The target is a PepSY domain-containing protein from Gammaproteobacteria bacterium.

Target sequence: MVSPTWLLLPKLALAESDHDLARELKQAGDIMSLEKILEKAQQLHPGHVLEVELERKELRYIYEIETVDTRGNVWEMQFDAKTAELLNSNQEK

Starting binder sequence: SRIRFRFSPGGRVEYEDDDGNTIIADFDEAAARATVTVNGEVEEAPVEVDGNTMTLDYSNEDFVFFVRLSRAPGGSQYNLADAEALPRDQ

Folding the sequences together gives this model.
Amino acid sequence: MVSPTWLLLPKLALAESDHDLARELKQAGDIMSLEKILEKAQQLHPGHVLEVELERKELRYIYEIETVDTRGNVWEMQFDAKTAELLNSNQEK
Amino acid sequence: SRIRFRFSPGGRVEYEDDDGNTIIADFDEAAARATVTVNGEVEEAPVEVDGNTMTLDYSNEDFVFFVRLSRAPGGSQYNLADAEALPRDQ
């Protein structure tokens, strides 16, 4: 009887989906990779990434990127995750 | 649902979601390893170090967890280059 290892991670026992379905959704381009979004964010406000948030509301995904530049200014940018369109850009205090 | 990644100087990446799951990855370039703490339980995982890039893939059957850090050539500070965290739906 040998199954204790994956029992040590039961907290994440989310209902499994077919791995082919998950790959199909990603290959279908449902959302842009974070790498692509970060490239756009760096073009707008270059800096070190502090935080990334991906919010999934029903069928919509929004990336929020927070960076700090060399002057210490913190920028927040929101992108549509499917199109990479910039939706909002604000400087934090 | 919502997921969040925070990146701290020194190579710590913190993941958090609305279900209360947390993953903390502390990268160690010299050791080519990361200490990965999943909901408080500590493990170690290999990190692929390739030039100016470090990659952690800590996926299992319940979720995908992937982080890539990069630095400028000749630079010393890593920045977040990519990350993915997808709970396996259903």

Every structure, contact and change in binding described here is computed by a structure prediction model, not measured in an experiment.

Round 1 makes two mutations, Q77E/P87R. Q77 lies in a binder loop, where it hydrogen-bonds to and packs against the target's H48. P87, on the binder's last strand, packs on the target's L14. The pair ranks better than the starting design and becomes the running best. E77 keeps both contacts with H48, while R87 leaves L14 and comes near the target's R23, a like charge. The pose shifts, and the binder's F63 now also packs on the target's L9. An acid may suit H48 better than a neutral amide, since histidine can carry positive charge, but the two mutations are not separated here.

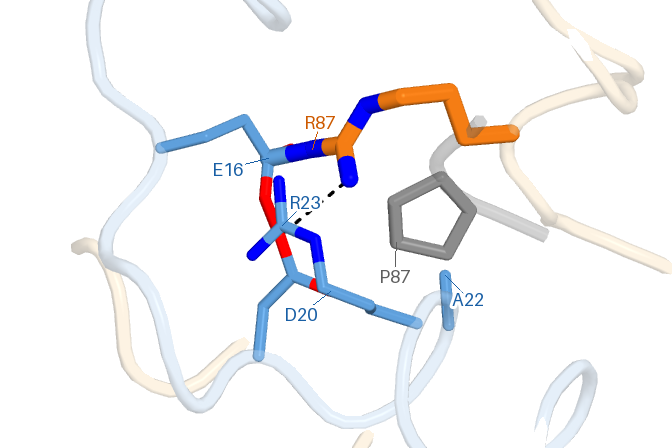
Close-up of P87R near target residues E16, D20, A22 and R23, with the old side chain gray, the new one orange, the target's residues blue, and the old binder laid onto the new pose. The close-ups each come from a single predicted structure, whose polar contacts are dashed; only those that persist from model to model count as bonds in the text.

Round 2 tests D89W. D89 sits in the loop near the binder's C-terminus and has no steady contact with the target. Computed binding is essentially unchanged, so the running best stays. W89 does pack on the target's R23, and the binder's D19 and N21 pick up contacts with the target's A15 and A13. Tryptophan offers a broad surface to the arginine, but this edge contact appears to add little to the predicted binding.

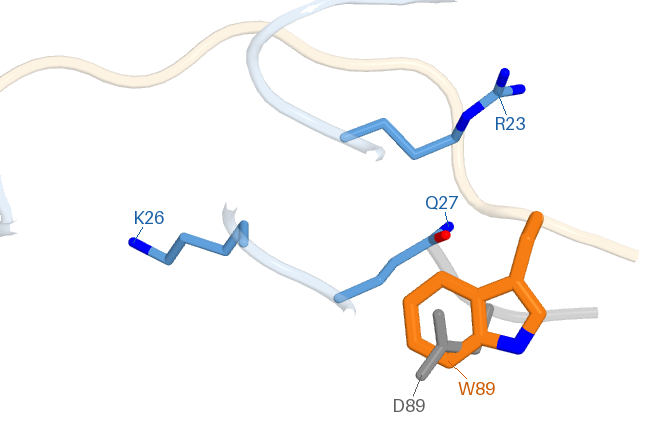
Close-up of D89W with target residues R23, K26 and Q27.

Round 3 combines R6Q/F7W/E77D/D82L. R6, on the binder's first strand, packs on the target's E51. F7, next to it, pairs backbone to backbone with L50. E77 holds H48, and D82, on the last strand, packs on E35 and hydrogen-bonds to its backbone, although the two acids also sit close together. The combination is computed to be strongly unfavorable, and the running best is kept. The model no longer settles on a reliable pose, so there are no new contacts to interpret. Two of the changes remove charge, which may weaken the polar parts of the interface, but the fault cannot be assigned to any one of the four.

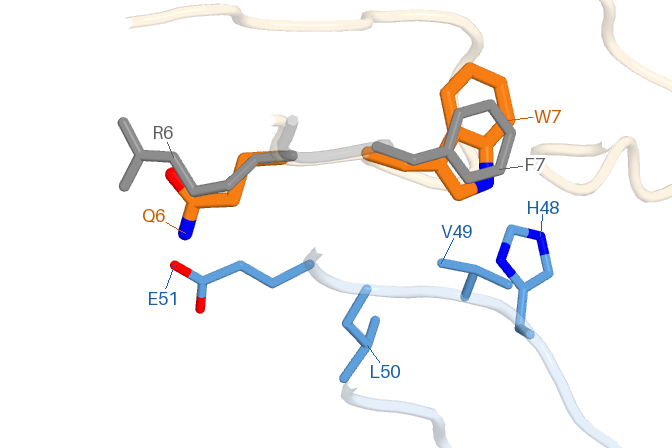
Close-up of F7W and R6Q with target residues H48, V49, L50 and E51.

Round 4 combines F5W/E43V/L86F/D89N. F5, on the first strand, pairs backbone to backbone with the target's V52. E43 lies lightly against W6 and L8, L86 lightly against A22, and D89 has no steady contact. The design ranks about level with the running best, which stays in place. W5 keeps the backbone pairing and adds packing on V52, V43 packs on T5 and L8, and F86 packs on A22 and K26, while N89 makes only slight contact with R23 and Q27. The added hydrophobic contact seems to bring no net predicted gain, perhaps because gains and losses cancel within the group.

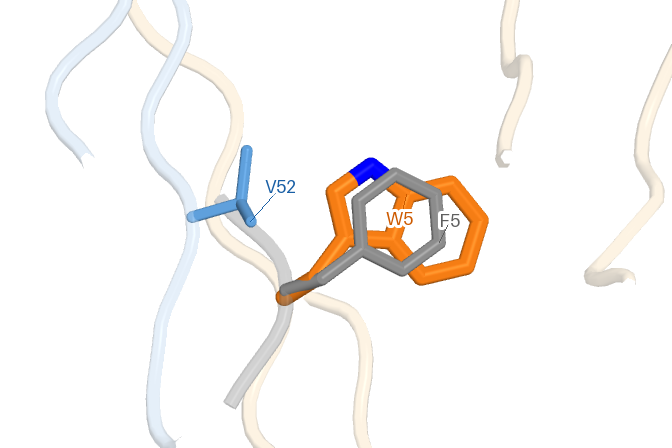
Close-up of F5W with target residue V52.

Round 5 isolates position 5 with F5K. In the running best, F5 still pairs backbone to backbone with V52. This single mutation ranks far worse and is not carried forward. K5 retains the backbone pairing, but the pose shifts: the binder's I3 loses its packing on L54 and R4 its packing on E51, while F7 moves onto H48. The likely problem is the side chain, since lysine puts a charge beside the hydrophobic V52 where there had been an aromatic ring.

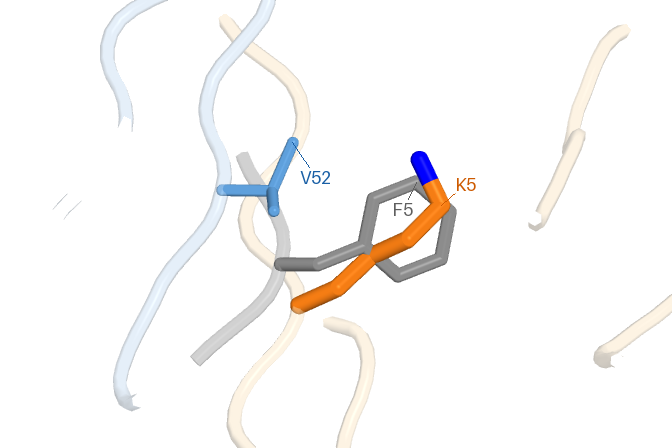
Close-up of F5K with target residue V52.

Round 6 tests A81I. A81 is on the binder's last strand, only grazing the target's E35 and L38. Computed binding goes up, and the design with I81 becomes the running best. The recorded contacts of the new side chain are no more than those of the old one. Elsewhere, F7 gains packing on V52, and the binder's R68 loses its salt bridge with E35. Isoleucine is larger and more hydrophobic than alanine, which may help near L38, but the contacts alone do not account for the gain.

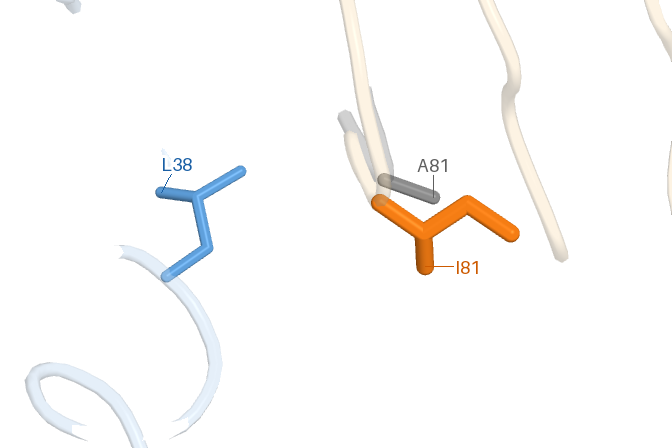
Close-up of A81I with target residue L38.

Round 7 combines F5Q/F7V/E43M/Y58F. F5 pairs with V52 through the backbone. F7 does the same with L50, and its ring packs on V49, E51 and V52. E43 and Y58 have no steady target contact. The group ranks far worse, leaving the running best unchanged. Again the model gives no dependable pose. Replacing two neighboring aromatic side chains with a polar one and a smaller one probably weakens the hydrophobic part of this strand, though the group does not show which change matters most.

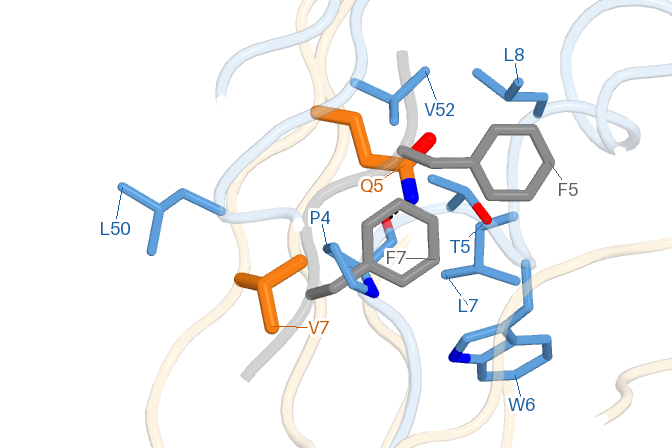
Close-up of F7V and F5Q with target residues P4, T5, W6, L7, L8, L50 and V52.

Round 8 combines Y15W/D18N/N39S/E43F, all at binder positions without steady target contact. The design ranks worse, and the running best stands. W15 now packs on A13, N18 on S17, and F43 on T5, L9 and L12, while S39 still touches nothing steadily. Among the unmutated residues, R2 gains packing on E53, I23 on A13 and V36 on L9, but I3 loses L54, R4 loses E53 and F63 loses L12. New hydrophobic contacts with the target's N-terminal segment may not repay those losses.

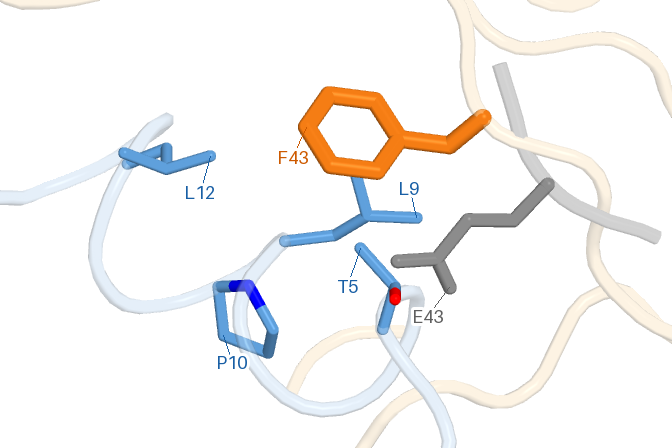
Close-up of E43F with target residues T5, L9, P10 and L12.

Round 9 pairs I3Q/D57R. I3, on the first strand, packs on the target's L21 and L54 and pairs with L54 through the backbone. D57, on a strand farther back, has no steady contact. The pair comes out level with the running best, which is retained. Q3 keeps only the backbone pairing, R57 still finds no steady partner, and F63 comes off L12 as the pose shifts. The surviving backbone pairing may be why losing a hydrophobic side chain at position 3 costs so little.

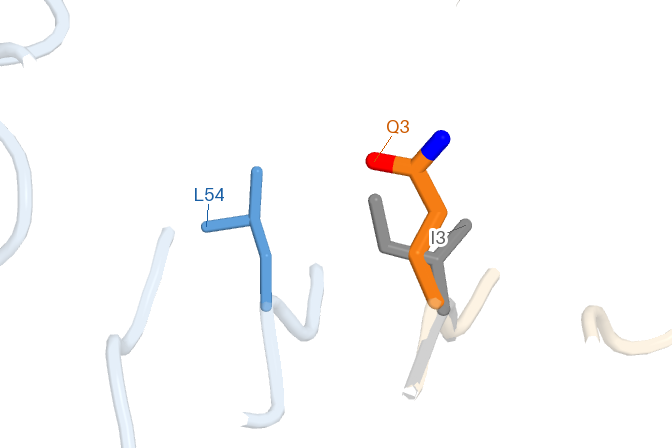
Close-up of I3Q with target residue L54, with the old binder laid onto the new pose.

Round 10 tests D18E alone. D18 sits in a binder loop without steady target contact. The mutation is computed to be unfavorable, and the running best does not change. Yet E18 gains contacts: it packs on H19 and hydrogen-bonds to the backbone of D20 and L21. The binder's E41 also forms a salt bridge with K11, while R87 comes close to the like-charged R23. The contact list does not explain the loss; more contacts do not necessarily mean stronger predicted binding.

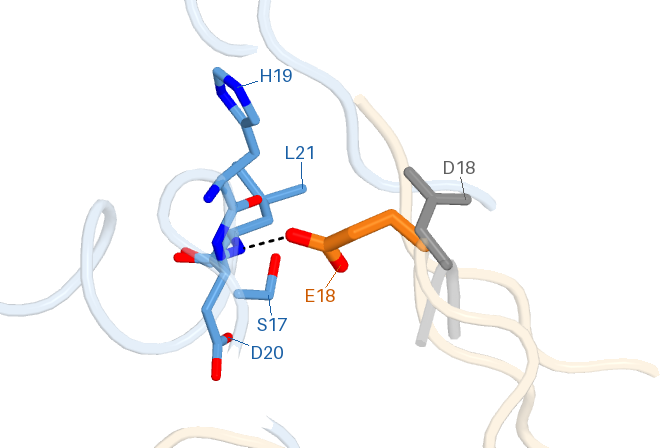
Close-up of D18E with target residues S17, H19, D20 and L21.

Round 11 tests N79Q. N79, on the binder's last strand, hydrogen-bonds to the backbone of the target's G47 and V49 and packs on H48. The change ranks worse and is dropped. Q79 shows the same kinds of contact with the same three residues, although the pose shifts and R2 gains packing on E53. Glutamine has the same amide group on a longer chain, so size may matter here, but the listed contacts do not settle it.

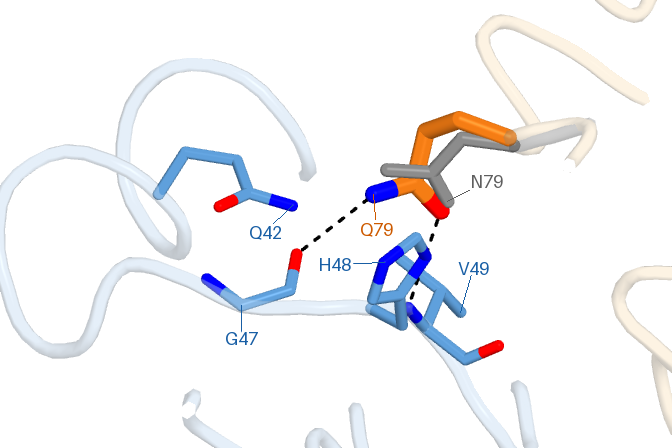
Close-up of N79Q with target residues Q42, G47, H48 and V49, with the old binder laid onto the new pose.

Round 12 combines I3D/Y78F/N79D/L80V. I3 packs on L21 and L54, Y78 only grazes H48, N79 holds G47, H48 and V49, and L80 packs on L38 and V49. Computed binding goes down, and the running best remains. D3 keeps the backbone pairing with L54 but loses the packing. F78 has no steady contact, and V80 keeps both partners of L80. D79 still packs on H48 and bonds to the backbone of V49, but exchanges G47 for Q42. An acid at position 3 may be poorly placed near the target's E53 and E55, though the other changes could equally contribute.

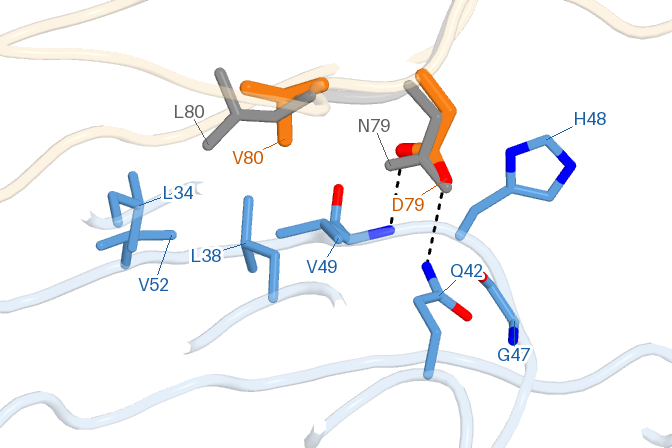
Close-up of N79D and L80V with target residues L34, L38, Q42, G47, H48, V49 and V52.

Round 13 combines R2Y/F5W/Y78F/R87P. R2, on the first strand, forms a salt bridge with E53. F5 pairs with V52, Y78 grazes H48, and R87 packs on A22. The combination ranks worse, so the running best is unchanged. Y2 packs on E53 and E55 but has no salt bridge, W5 adds packing on V52, and F78 and P87 keep the contacts of the residues they replace. E41 also gains a salt bridge with K11. Losing a positive charge opposite two glutamates is a plausible cost, but it is not isolated.

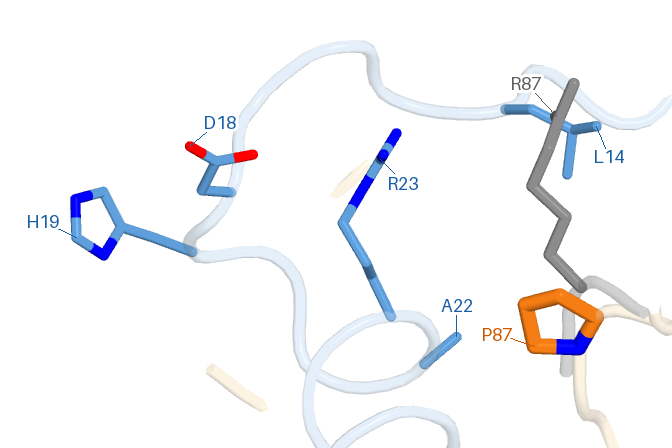
Close-up of R87P with target residues L14, D18, H19, A22 and R23.

Round 14 pairs D57R/G75K, at two positions with no steady target contact. The design ranks about the same, and the running best is kept. R57 now grazes H19, and K75 reaches nothing. The pose shifts: F5 packs on V52, S59 hydrogen-bonds to the target's D18 and V64 packs on that residue, while F7 loses V49 and V52 and F63 loses L12. Contacts gained and lost may roughly balance.

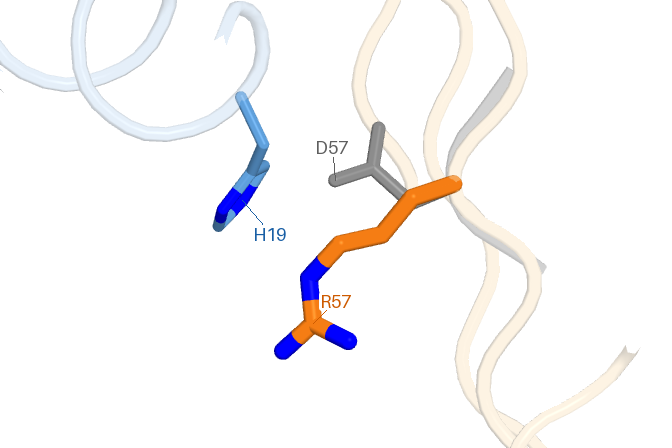
Close-up of D57R with target residue H19, with the old binder laid onto the new pose.

Round 15 tests D57R by itself, again starting from a residue without steady contact. It makes no clear difference to computed binding and is not adopted. R57 hydrogen-bonds to H19, S59 and V64 again reach the target's D18, and F66 packs on H19, while F63 leaves L12. Position 57 appears to lie at the margin, where the new polar contact is offset by losses elsewhere.

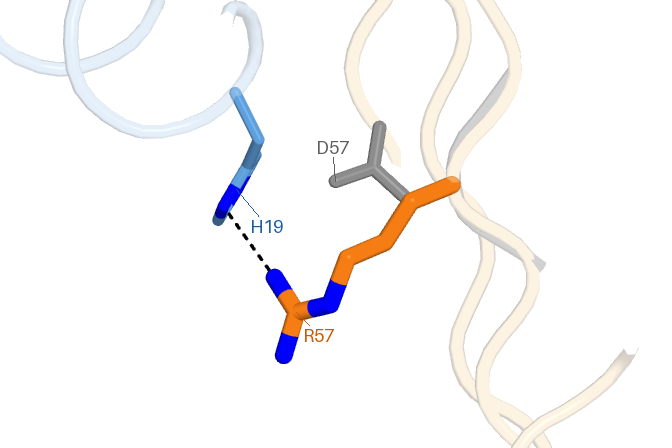
Close-up of D57R with target residue H19, with the old binder laid onto the new pose.

Round 16 pairs I23V/N79S. I23 packs on L12, and N79 makes its hydrogen bonds to the backbone of G47 and V49 while packing on H48. The pair ranks worse, and the running best holds. V23 has no steady contact, and S79 only grazes H48. Serine is probably too short to replace what asparagine does, although the loss at position 23 may also contribute.

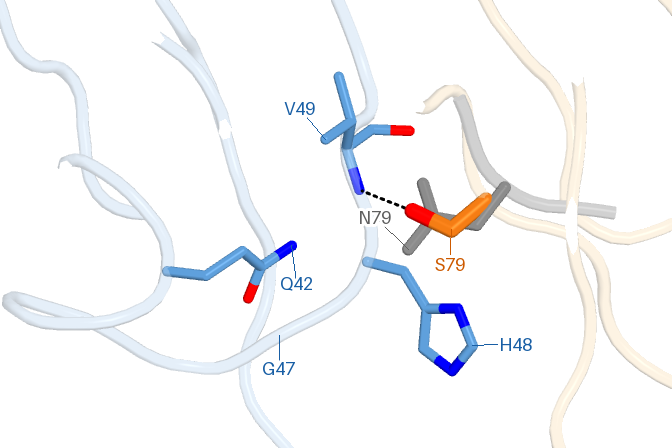
Close-up of N79S with target residues Q42, G47, H48 and V49.

Round 17 tests L86V. L86, on the last strand, lightly touches the target's L25. The outcome is a near tie, so the running best stays. V86 packs on A22 and L25. Both side chains are hydrophobic, which may explain why the exchange is neutral.

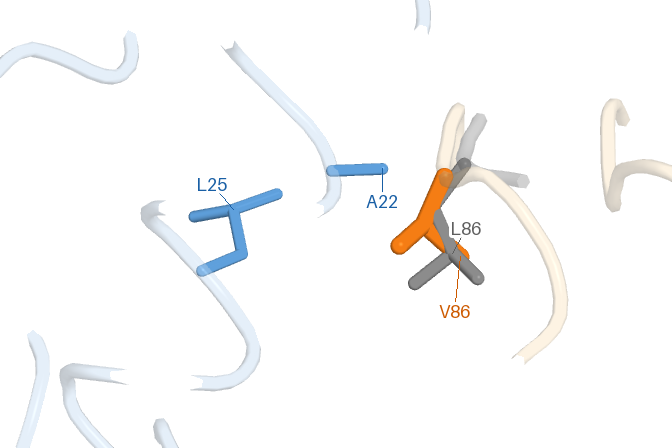
Close-up of L86V with target residues A22 and L25.

Round 18 combines I3Q/G11N/D57R/V64D. I3 packs on L21 and L54 and pairs with L54 through the backbone; G11, D57 and V64 have no steady target contact. The group ranks better and becomes the running best. Q3 keeps the backbone pairing, N11 and R57 remain without steady contact, and D64 grazes H19. The pose shifts: R2 packs on E53 and forms a salt bridge with E55, and F7 moves from V49 and V52 onto H48, while F63 leaves L12. Stronger charge pairing by R2 may contribute. I3Q/D57R was neutral in round 9, so the gain appears only with G11N and V64D present, and their shares remain unknown.

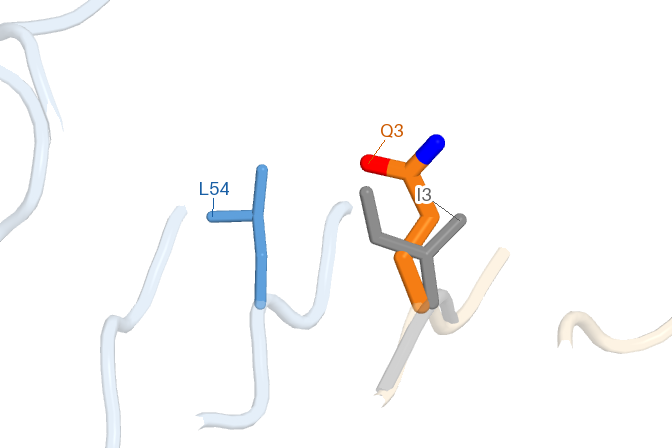
Close-up of I3Q with target residue L54, with the old binder laid onto the new pose.

The round 18 design is the overall best, and it ranks far better than the starting design. It carries I3Q, G11N, D57R, V64D, Q77E, A81I and P87R.

Final binder sequence: SRQRFRFSPGNRVEYEDDDGNTIIADFDEAAARATVTVNGEVEEAPVEVDGNTMTLRYSNEDFDFFVRLSRAPGGSEYNLIDAEALRRDQ

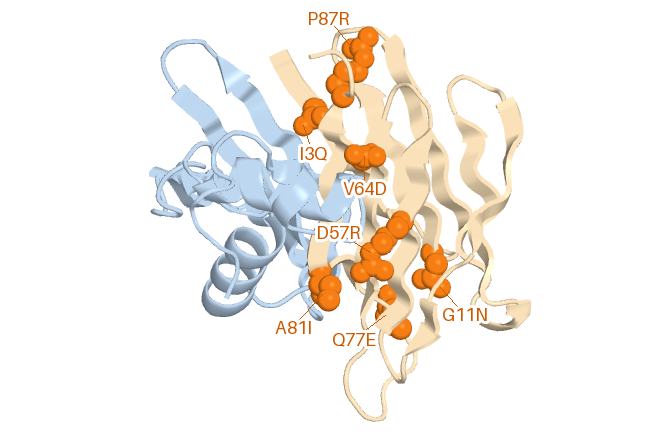
The whole final complex, with the target pale blue, the binder pale orange, and the side chains that differ from the start shown as orange spheres.

The predictions favor a binder whose first strand pairs along the target strand from L50 to R56. Arginines at binder positions 2, 4 and 6 suit the target's E51, E53 and E55; replacing R2 or R6 was unfavorable only within groups, so their individual value is inferred. Position 5 favors an aromatic side chain: lysine alone is strongly unfavorable, while tryptophan gives mixed results in groups. Phenylalanine at position 7 is the safest choice, though its replacements were never tested alone. Position 3 tolerates glutamine, and aspartate there is doubtful.

On the last strand, asparagine at position 79 is favored for its bonds to the backbone of G47 and V49; glutamine alone ranks worse, as do groups containing serine or aspartate. Isoleucine at position 81 is favorable on its own. Glutamate at position 77 suits H48, while D82 and E84 form salt bridges with R23, and E84 also with K26. These acids are worth keeping, though their separate effects are untested.

Positions 57, 86 and 89 look permissive. The main things to avoid are a positive charge at position 5, a longer acid at position 18, and the assumption that extra contacts at the edge will improve predicted binding.